The target is the ribosomal processing cysteine protease Prp from Bacillales.

Target sequence: MVTVTVKRNERNGIEEITISGHAHAGKHGSDIVCAAVSAVSLGTINSADLLLGSNPNVQFAEREGGYIHWKVGDCPDPLISEKQQLLAESLVISLFMIAETNGKYVSIQDPKWQGGV

Starting binder sequence: GPGAVARFVADIERRLDAAKDGEYREIVYDLMPPLLAIEKAQEGMAERLAPYEPVAERLIARAAASPDPSDQTGFYELNFVFGNLKRQIPRAQ

Predicted starting complex, target first:
Amino acid sequence: MVTVTVKRNERNGIEEITISGHAHAGKHGSDIVCAAVSAVSLGTINSADLLLGSNPNVQFAEREGGYIHWKVGDCPDPLISEKQQLLAESLVISLFMIAETNGKYVSIQDPKWQGGV
Amino acid sequence: GPGAVARFVADIERRLDAAKDGEYREIVYDLMPPLLAIEKAQEGMAERLAPYEPVAERLIARAAASPDPSDQTGFYELNFVFGNLKRQIPRAQ
């Protein structure tokens, strides 16, 4: 089970996205889902870095080659901060789409989610 | 020390020589810890990264070319970490 946890602040902005856990089905279905999650997550984080000039604040598991802990940037420029939020929200939506058809392998925990629900 | 790094890199290279599609992700996960330690320390990164660069580039290319989904996961993670390290290291003029 891949677990996605979205931490939001009081203004509902995304502060952190954590993608963790083990794909226990280490078989075809699980491997494909893990690849999809990695592609959209690291692709989005890389886009934030390259397009907005922010260094990624990303942590990986040291021993197990785990998943991703992304601290979404807190740039003082409000235009950059808004674009960082757009990219982070886009990632969460992409992960919801993956989880919608892969609920055996992906769980998303975004308790403060208010968009489109 | 330097001798331990050289032996580690040689081991990764031997594993790459023998590896097939589906086997690169495991090698990626063994290479990631020293790369992450270089990034965390933020000291002497160019010098510390140099012994790993050829084998990291080789592993990235192998994982990227593999049709196996687990190797693609390894590719995205290693390519991201390695790319980020290289961007943090000032280039010679």

All structures and effects described here come from computational prediction, not from measurement.

Problem: How does M32R+G83N, in binder helices 2 and 4, compare with the starting design?

Solution: It ranks better and becomes the parent, the design that receives subsequent edits. Arg32 rests against target Phe60 as methionine did, while neither Gly83 nor Asn83 makes steady contact. The contacts do not explain the gain.

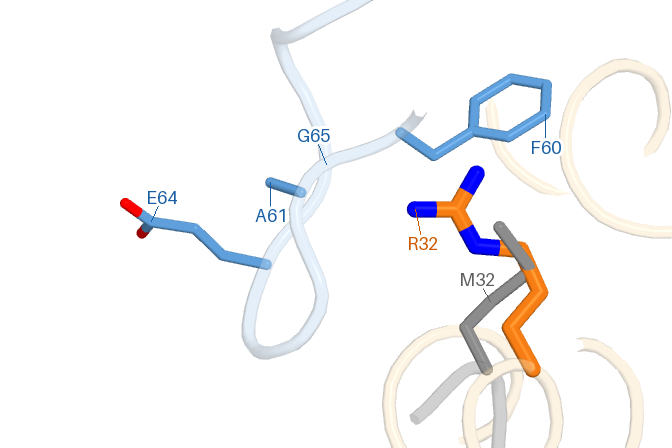
M32R is shown with target Phe60, Ala61 and Glu64, with the old side chain gray, the new one orange and target residues blue. In every panel, a dashed line is a polar contact in that particular model; the text counts only contacts that most of the models share.

Problem: What does P69V+Y76F do in helix 4?

Solution: The variant ranks far worse. In the parent, Pro69 lies against target Asp31 and Ile32, and Tyr76 against target Ser38 and Ala39. The variant cannot be placed reliably, and the loss of either the proline ring or the tyrosine hydroxyl could matter.

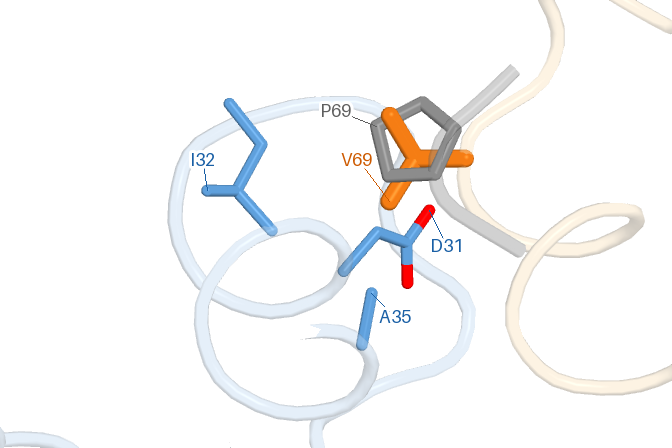
P69V is shown with target Asp31, Ile32 and Ala35.

Problem: What follows from E77S, also in helix 4?

Solution: This edit is predicted to weaken binding greatly. Glu77 only grazes target Leu42, Gly65 and Gly66, yet serine leaves the binding arrangement uncertain. Glutamate's reach or charge may matter more than these light contacts suggest.

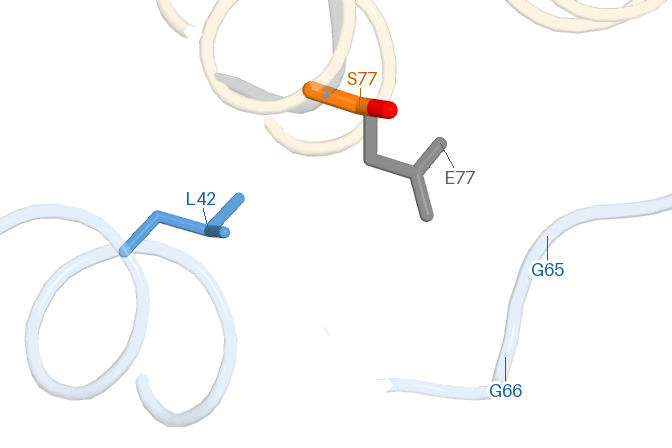
E77S is overlaid on the parent's pose near target Leu42, Gly65 and Gly66.

Problem: How does R87I, late in helix 4, fare?

Solution: It ranks far worse. Arg87 hydrogen-bonds to target Asn46, forms a salt bridge with target Asp49 and leans on target Leu50. Isoleucine cannot supply those polar interactions, a likely reason why no dependable complex emerges.

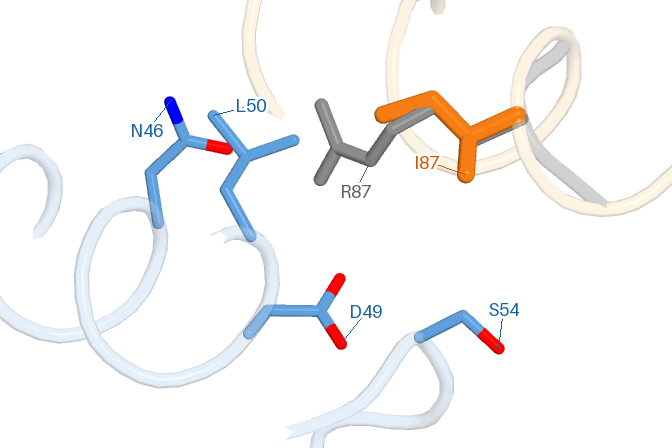
R87I is overlaid on the parent's pose near target Asn46, Asp49 and Leu50.

Problem: What happens when R32F+Q88Y adds aromatic rings to helices 2 and 4?

Solution: Binding is predicted to diminish sharply. The parent's Arg32 contacts target Phe60, and its Gln88 brushes target Asn55. Phenylalanine might seem a natural partner for Phe60, but the variant's placement is too uncertain to show what either new ring does.

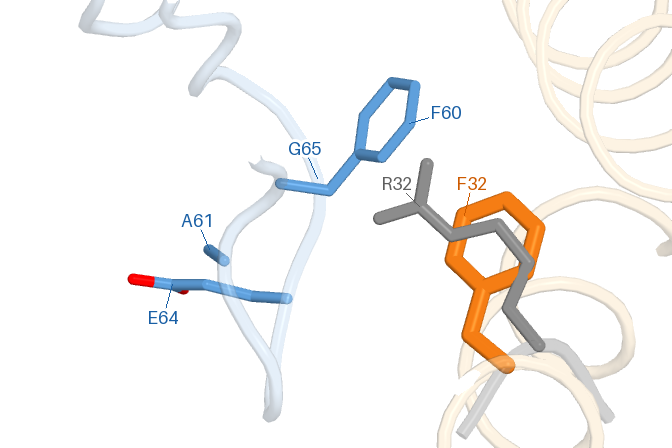
R32F is overlaid on the parent's pose near target Phe60, Ala61 and Glu64.

Problem: Where does R25L+Y29E, in helix 2, rank?

Solution: It ranks far worse, with no trustworthy pose. In the parent, Arg25 skims target His22 and Gly66, while Tyr29 covers target Glu64 and Gly65. A new carboxylate near Glu64 could be repelled, though the edits are not tested separately.

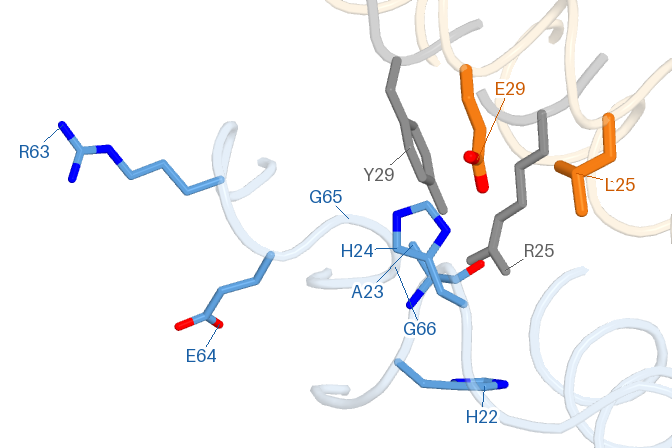
R25L+Y29E is shown with target His22, Glu64, Gly65 and Gly66.

Problem: What is the effect of Y29L+Q42K, in helix 2 and a binder loop?

Solution: The variant is predicted to bind better and becomes the parent. Leu29 touches target Glu64 and Gly65 more lightly than tyrosine did, and Lys42 just reaches target Asn55, where glutamine had no steady contact. Binder Phe80 and Asn84 lose their packing against target Pro56, so the contacts offer no clear explanation.

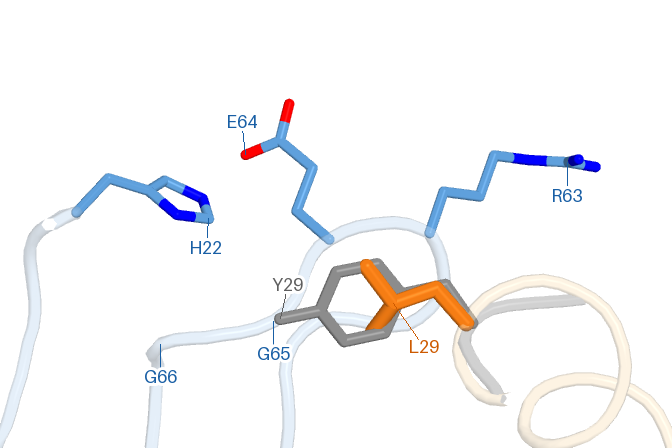
Y29L is shown with target Glu64, Gly65 and Gly66.

Problem: How does Y76M+R87Q in helix 4 compare?

Solution: It ranks far worse and yields no reliable arrangement. The edits remove the ring lying on target Ser38 and Ala39 and the charge paired with target Asp49. Given R87I, losing arginine may be enough to account for this.

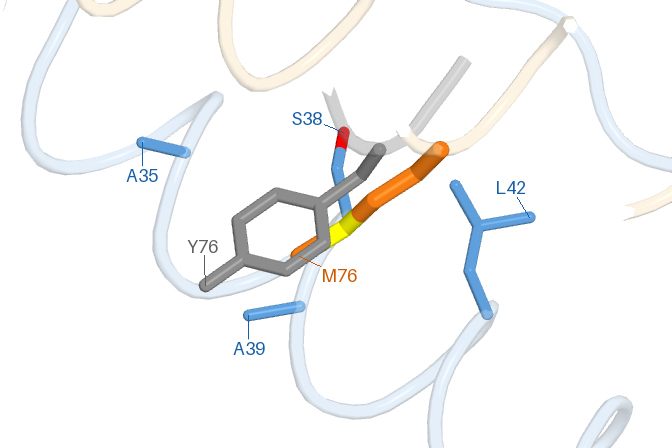
Y76M is shown with target Ser38, Ala39 and Leu42.

Problem: What does L29Y+Y76F, which restores the original residue 29, do?

Solution: It is predicted to weaken binding. Tyr29 settles against target Gly65, and binder Gln88 gains contact with target Asn55. Phe76 keeps target Ala39 but loses target Ser38, hinting that the hydroxyl is useful, although the reversal at 29 may also contribute.

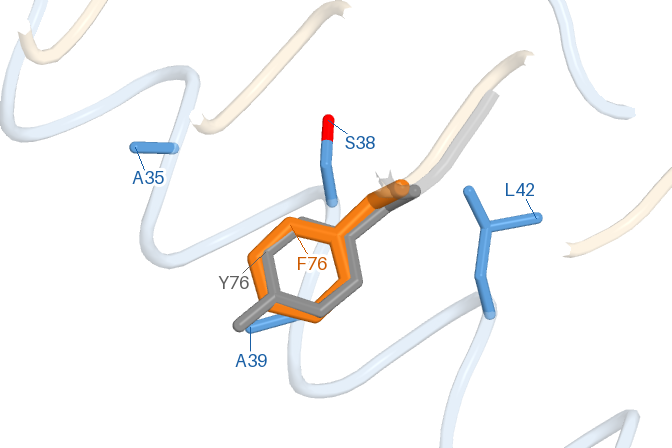
Y76F is shown with target Ser38, Ala39 and Leu42.

Problem: How does F80Y+R87K in helix 4 fare?

Solution: Much worse binding is predicted. Tyr80 keeps most of phenylalanine's contacts but loses target Val58. Lys87 retains the salt bridge to target Asp49 but loses target Asn46 and Leu50, and binder Arg32 loses a hydrogen bond to the backbone of target Ala61. A hydroxyl may suit the largely nonpolar patch poorly, and charge alone may not replace arginine.

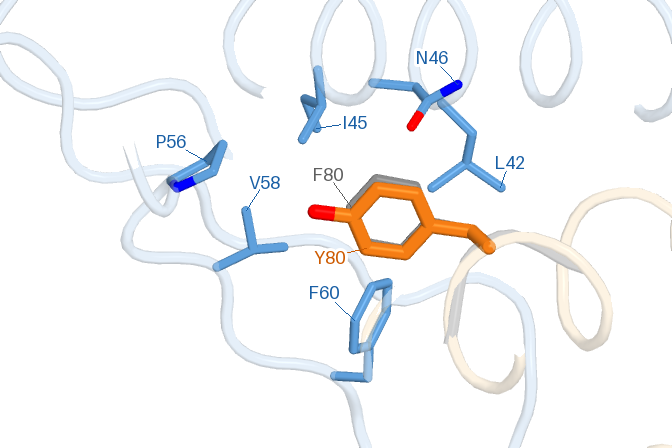
F80Y is shown with target Leu42, Ile45, Val58 and Phe60.

Problem: What comes of P90A, near the end of helix 4?

Solution: The edit is predicted to boost binding and is carried forward. Neither residue contacts the target steadily, but binder Leu29, Pro33 and Gln88 now rest against target Gly65, Glu62 and Asn55, respectively. Alanine suits a helix better than proline, so the benefit may come indirectly through the binder's shape.

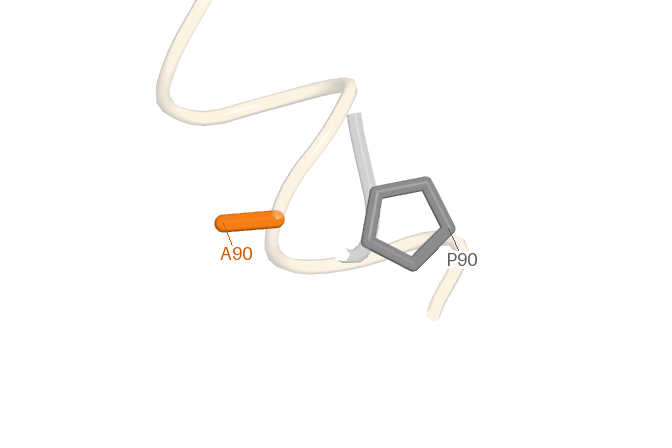
P90A is shown with no target residue close enough to draw.

Problem: Where does L29S+E77K, spanning helices 2 and 4, rank?

Solution: It ranks far worse. The parent's Leu29 sits against target Gly65, and its Glu77 now hydrogen-bonds to the backbone of target Gly66. Serine offers less packing surface and lysine's side chain cannot accept a hydrogen bond, but the variant's pose is too uncertain to confirm either loss.

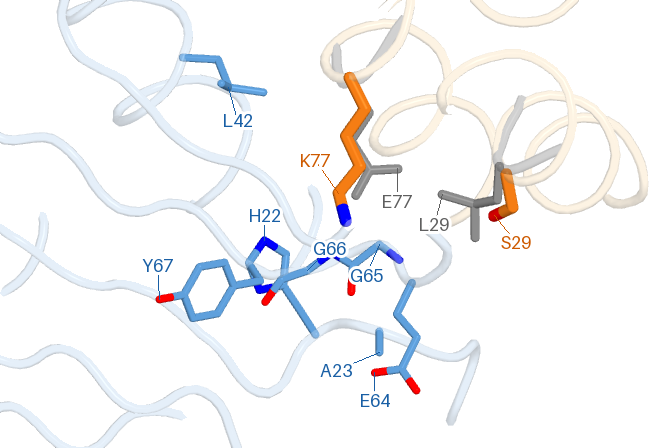
L29S+E77K is overlaid on the parent's pose near target Gly65 and Gly66.

Problem: What changes with P34V+N84R, in the same helices?

Solution: The variant ranks about the same, so the parent stays. Position 34 makes no steady contact either way. Arg84 trades asparagine's hydrogen bonds with target Asp49 and Asn55 for bonding to the backbone of target Val58. Some packing by binder Phe80 and Gln88 disappears, but so does the like-charge approach of binder Asp68 to target Asp31, so the effects may cancel.

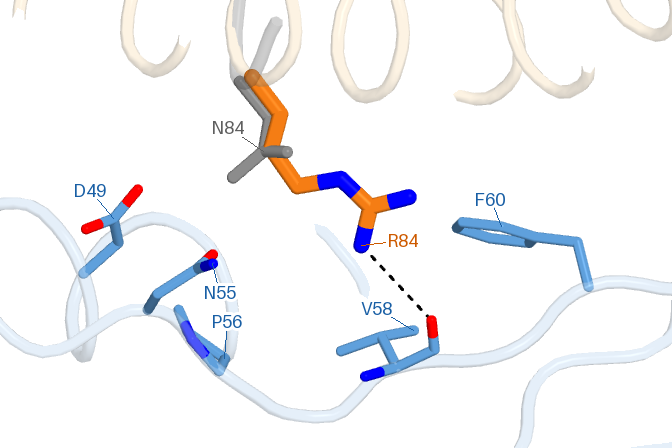
N84R is shown with target Asp49, Asn55 and Val58.

Problem: How does P69Q, early in helix 4, compare?

Solution: It is predicted to bind worse. Gln69 keeps target Asp31 and Ile32 but loses proline's contact with target His28. The like-charge approach of binder Asp68 to Asp31 also disappears, apparently without compensating. Proline's compact ring may fit this spot better.

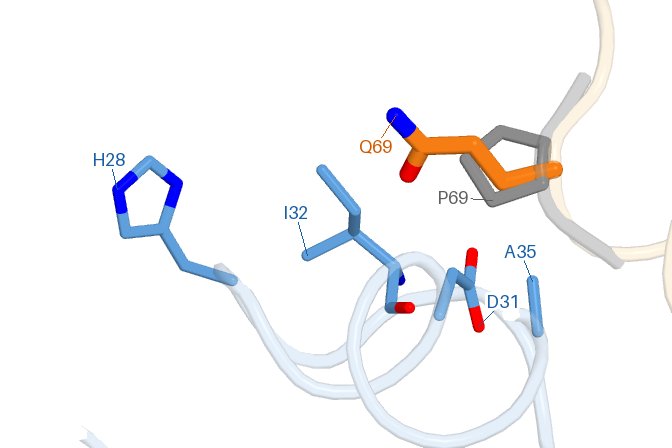
P69Q is shown with target His28, Asp31 and Ile32.

Problem: What is the effect of Q72G+Y76A in helix 4?

Solution: Binding is predicted to weaken greatly. Gly72 gives up a faint contact with target Ala35, and Ala76 only grazes target Leu42 instead of covering target Ser38 and Ala39. Binder Asn84 gains packing, but Leu29 and Arg32 lose theirs. The missing ring or glycine's flexibility may shift the binder.

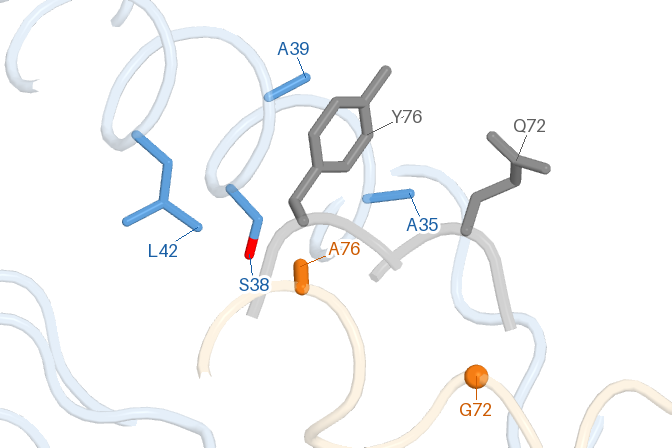
Q72G+Y76A is shown with target Ala35, Ser38, Ala39 and Leu42.

Problem: How does R25V+R91Y, in helices 2 and 4, fare?

Solution: It ranks far worse. The parent's Arg25 hydrogen-bonds to the backbone of target His22 and Ala23, and its Arg91 forms a salt bridge with target Asp49. Neither replacement holds a steady contact, and binder Leu29 and Arg32 lose interactions too. Long, positive side chains probably matter at one or both sites.

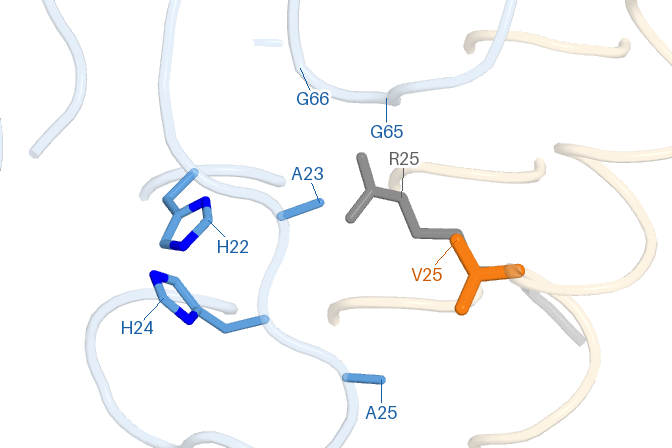
R25V is shown with target His22, Ala23 and His24.

Problem: What does L29Q+K40S do in helix 2?

Solution: The pair is predicted to diminish binding steeply and leaves the pose unresolved. In the parent, Leu29 meets target Gly65, while Lys40 has no steady target partner. Other variants with a polar replacement at 29 also fare badly, but none isolates that edit.

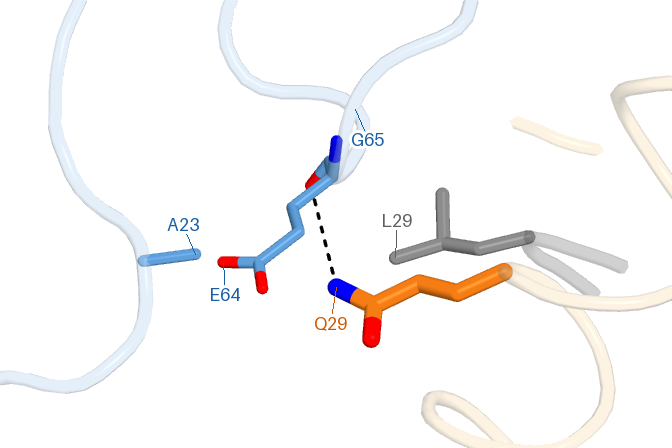
L29Q is shown with target Ala23, Glu64 and Gly65.

The best design carries Y29L+M32R+Q42K+G83N+P90A and ranks far better than the start, with a confidently predicted interface.

Final sequence: GPGAVARFVADIERRLDAAKDGEYREIVLDLRPPLLAIEKAKEGMAERLAPYEPVAERLIARAAASPDPSDQTGFYELNFVFNNLKRQIARAQ

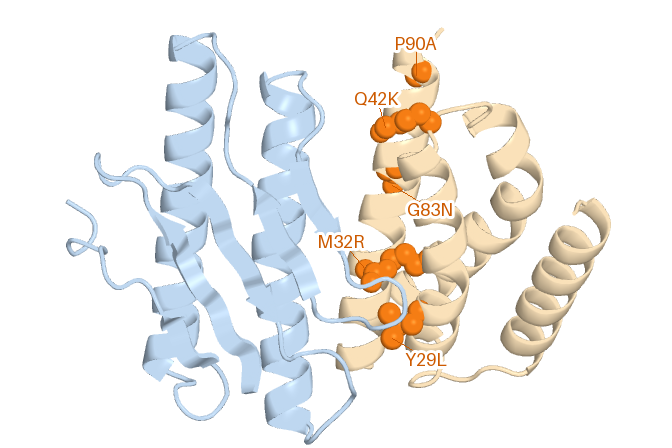
The final complex shows the target in pale blue, the binder in pale orange and side chains that differ from the start as orange spheres.

The predictions favor an interface built mainly on binder helix 4. Pro69 fits against target His28, Asp31 and Ile32, Tyr76 covers target Ser38 and Ala39, and Phe80 sets a nonpolar ring among target Leu42, Ile45, Val58 and Phe60. Around them, Glu77 bonds to the target backbone, and Arg87 and Arg91 pair with target Asp49. Single edits give the clearest support for Pro69, Glu77 and Arg87, and for alanine over proline at 90.

On binder helix 2, the predictions favor arginines at 25 and 32 that reach the backbone of target loops, with leucine at 29. They disfavor replacing the interface arginines, shrinking Tyr76, adding a hydroxyl to Phe80, or putting Glu, Ser or Gln at 29, although most of this evidence comes from paired edits.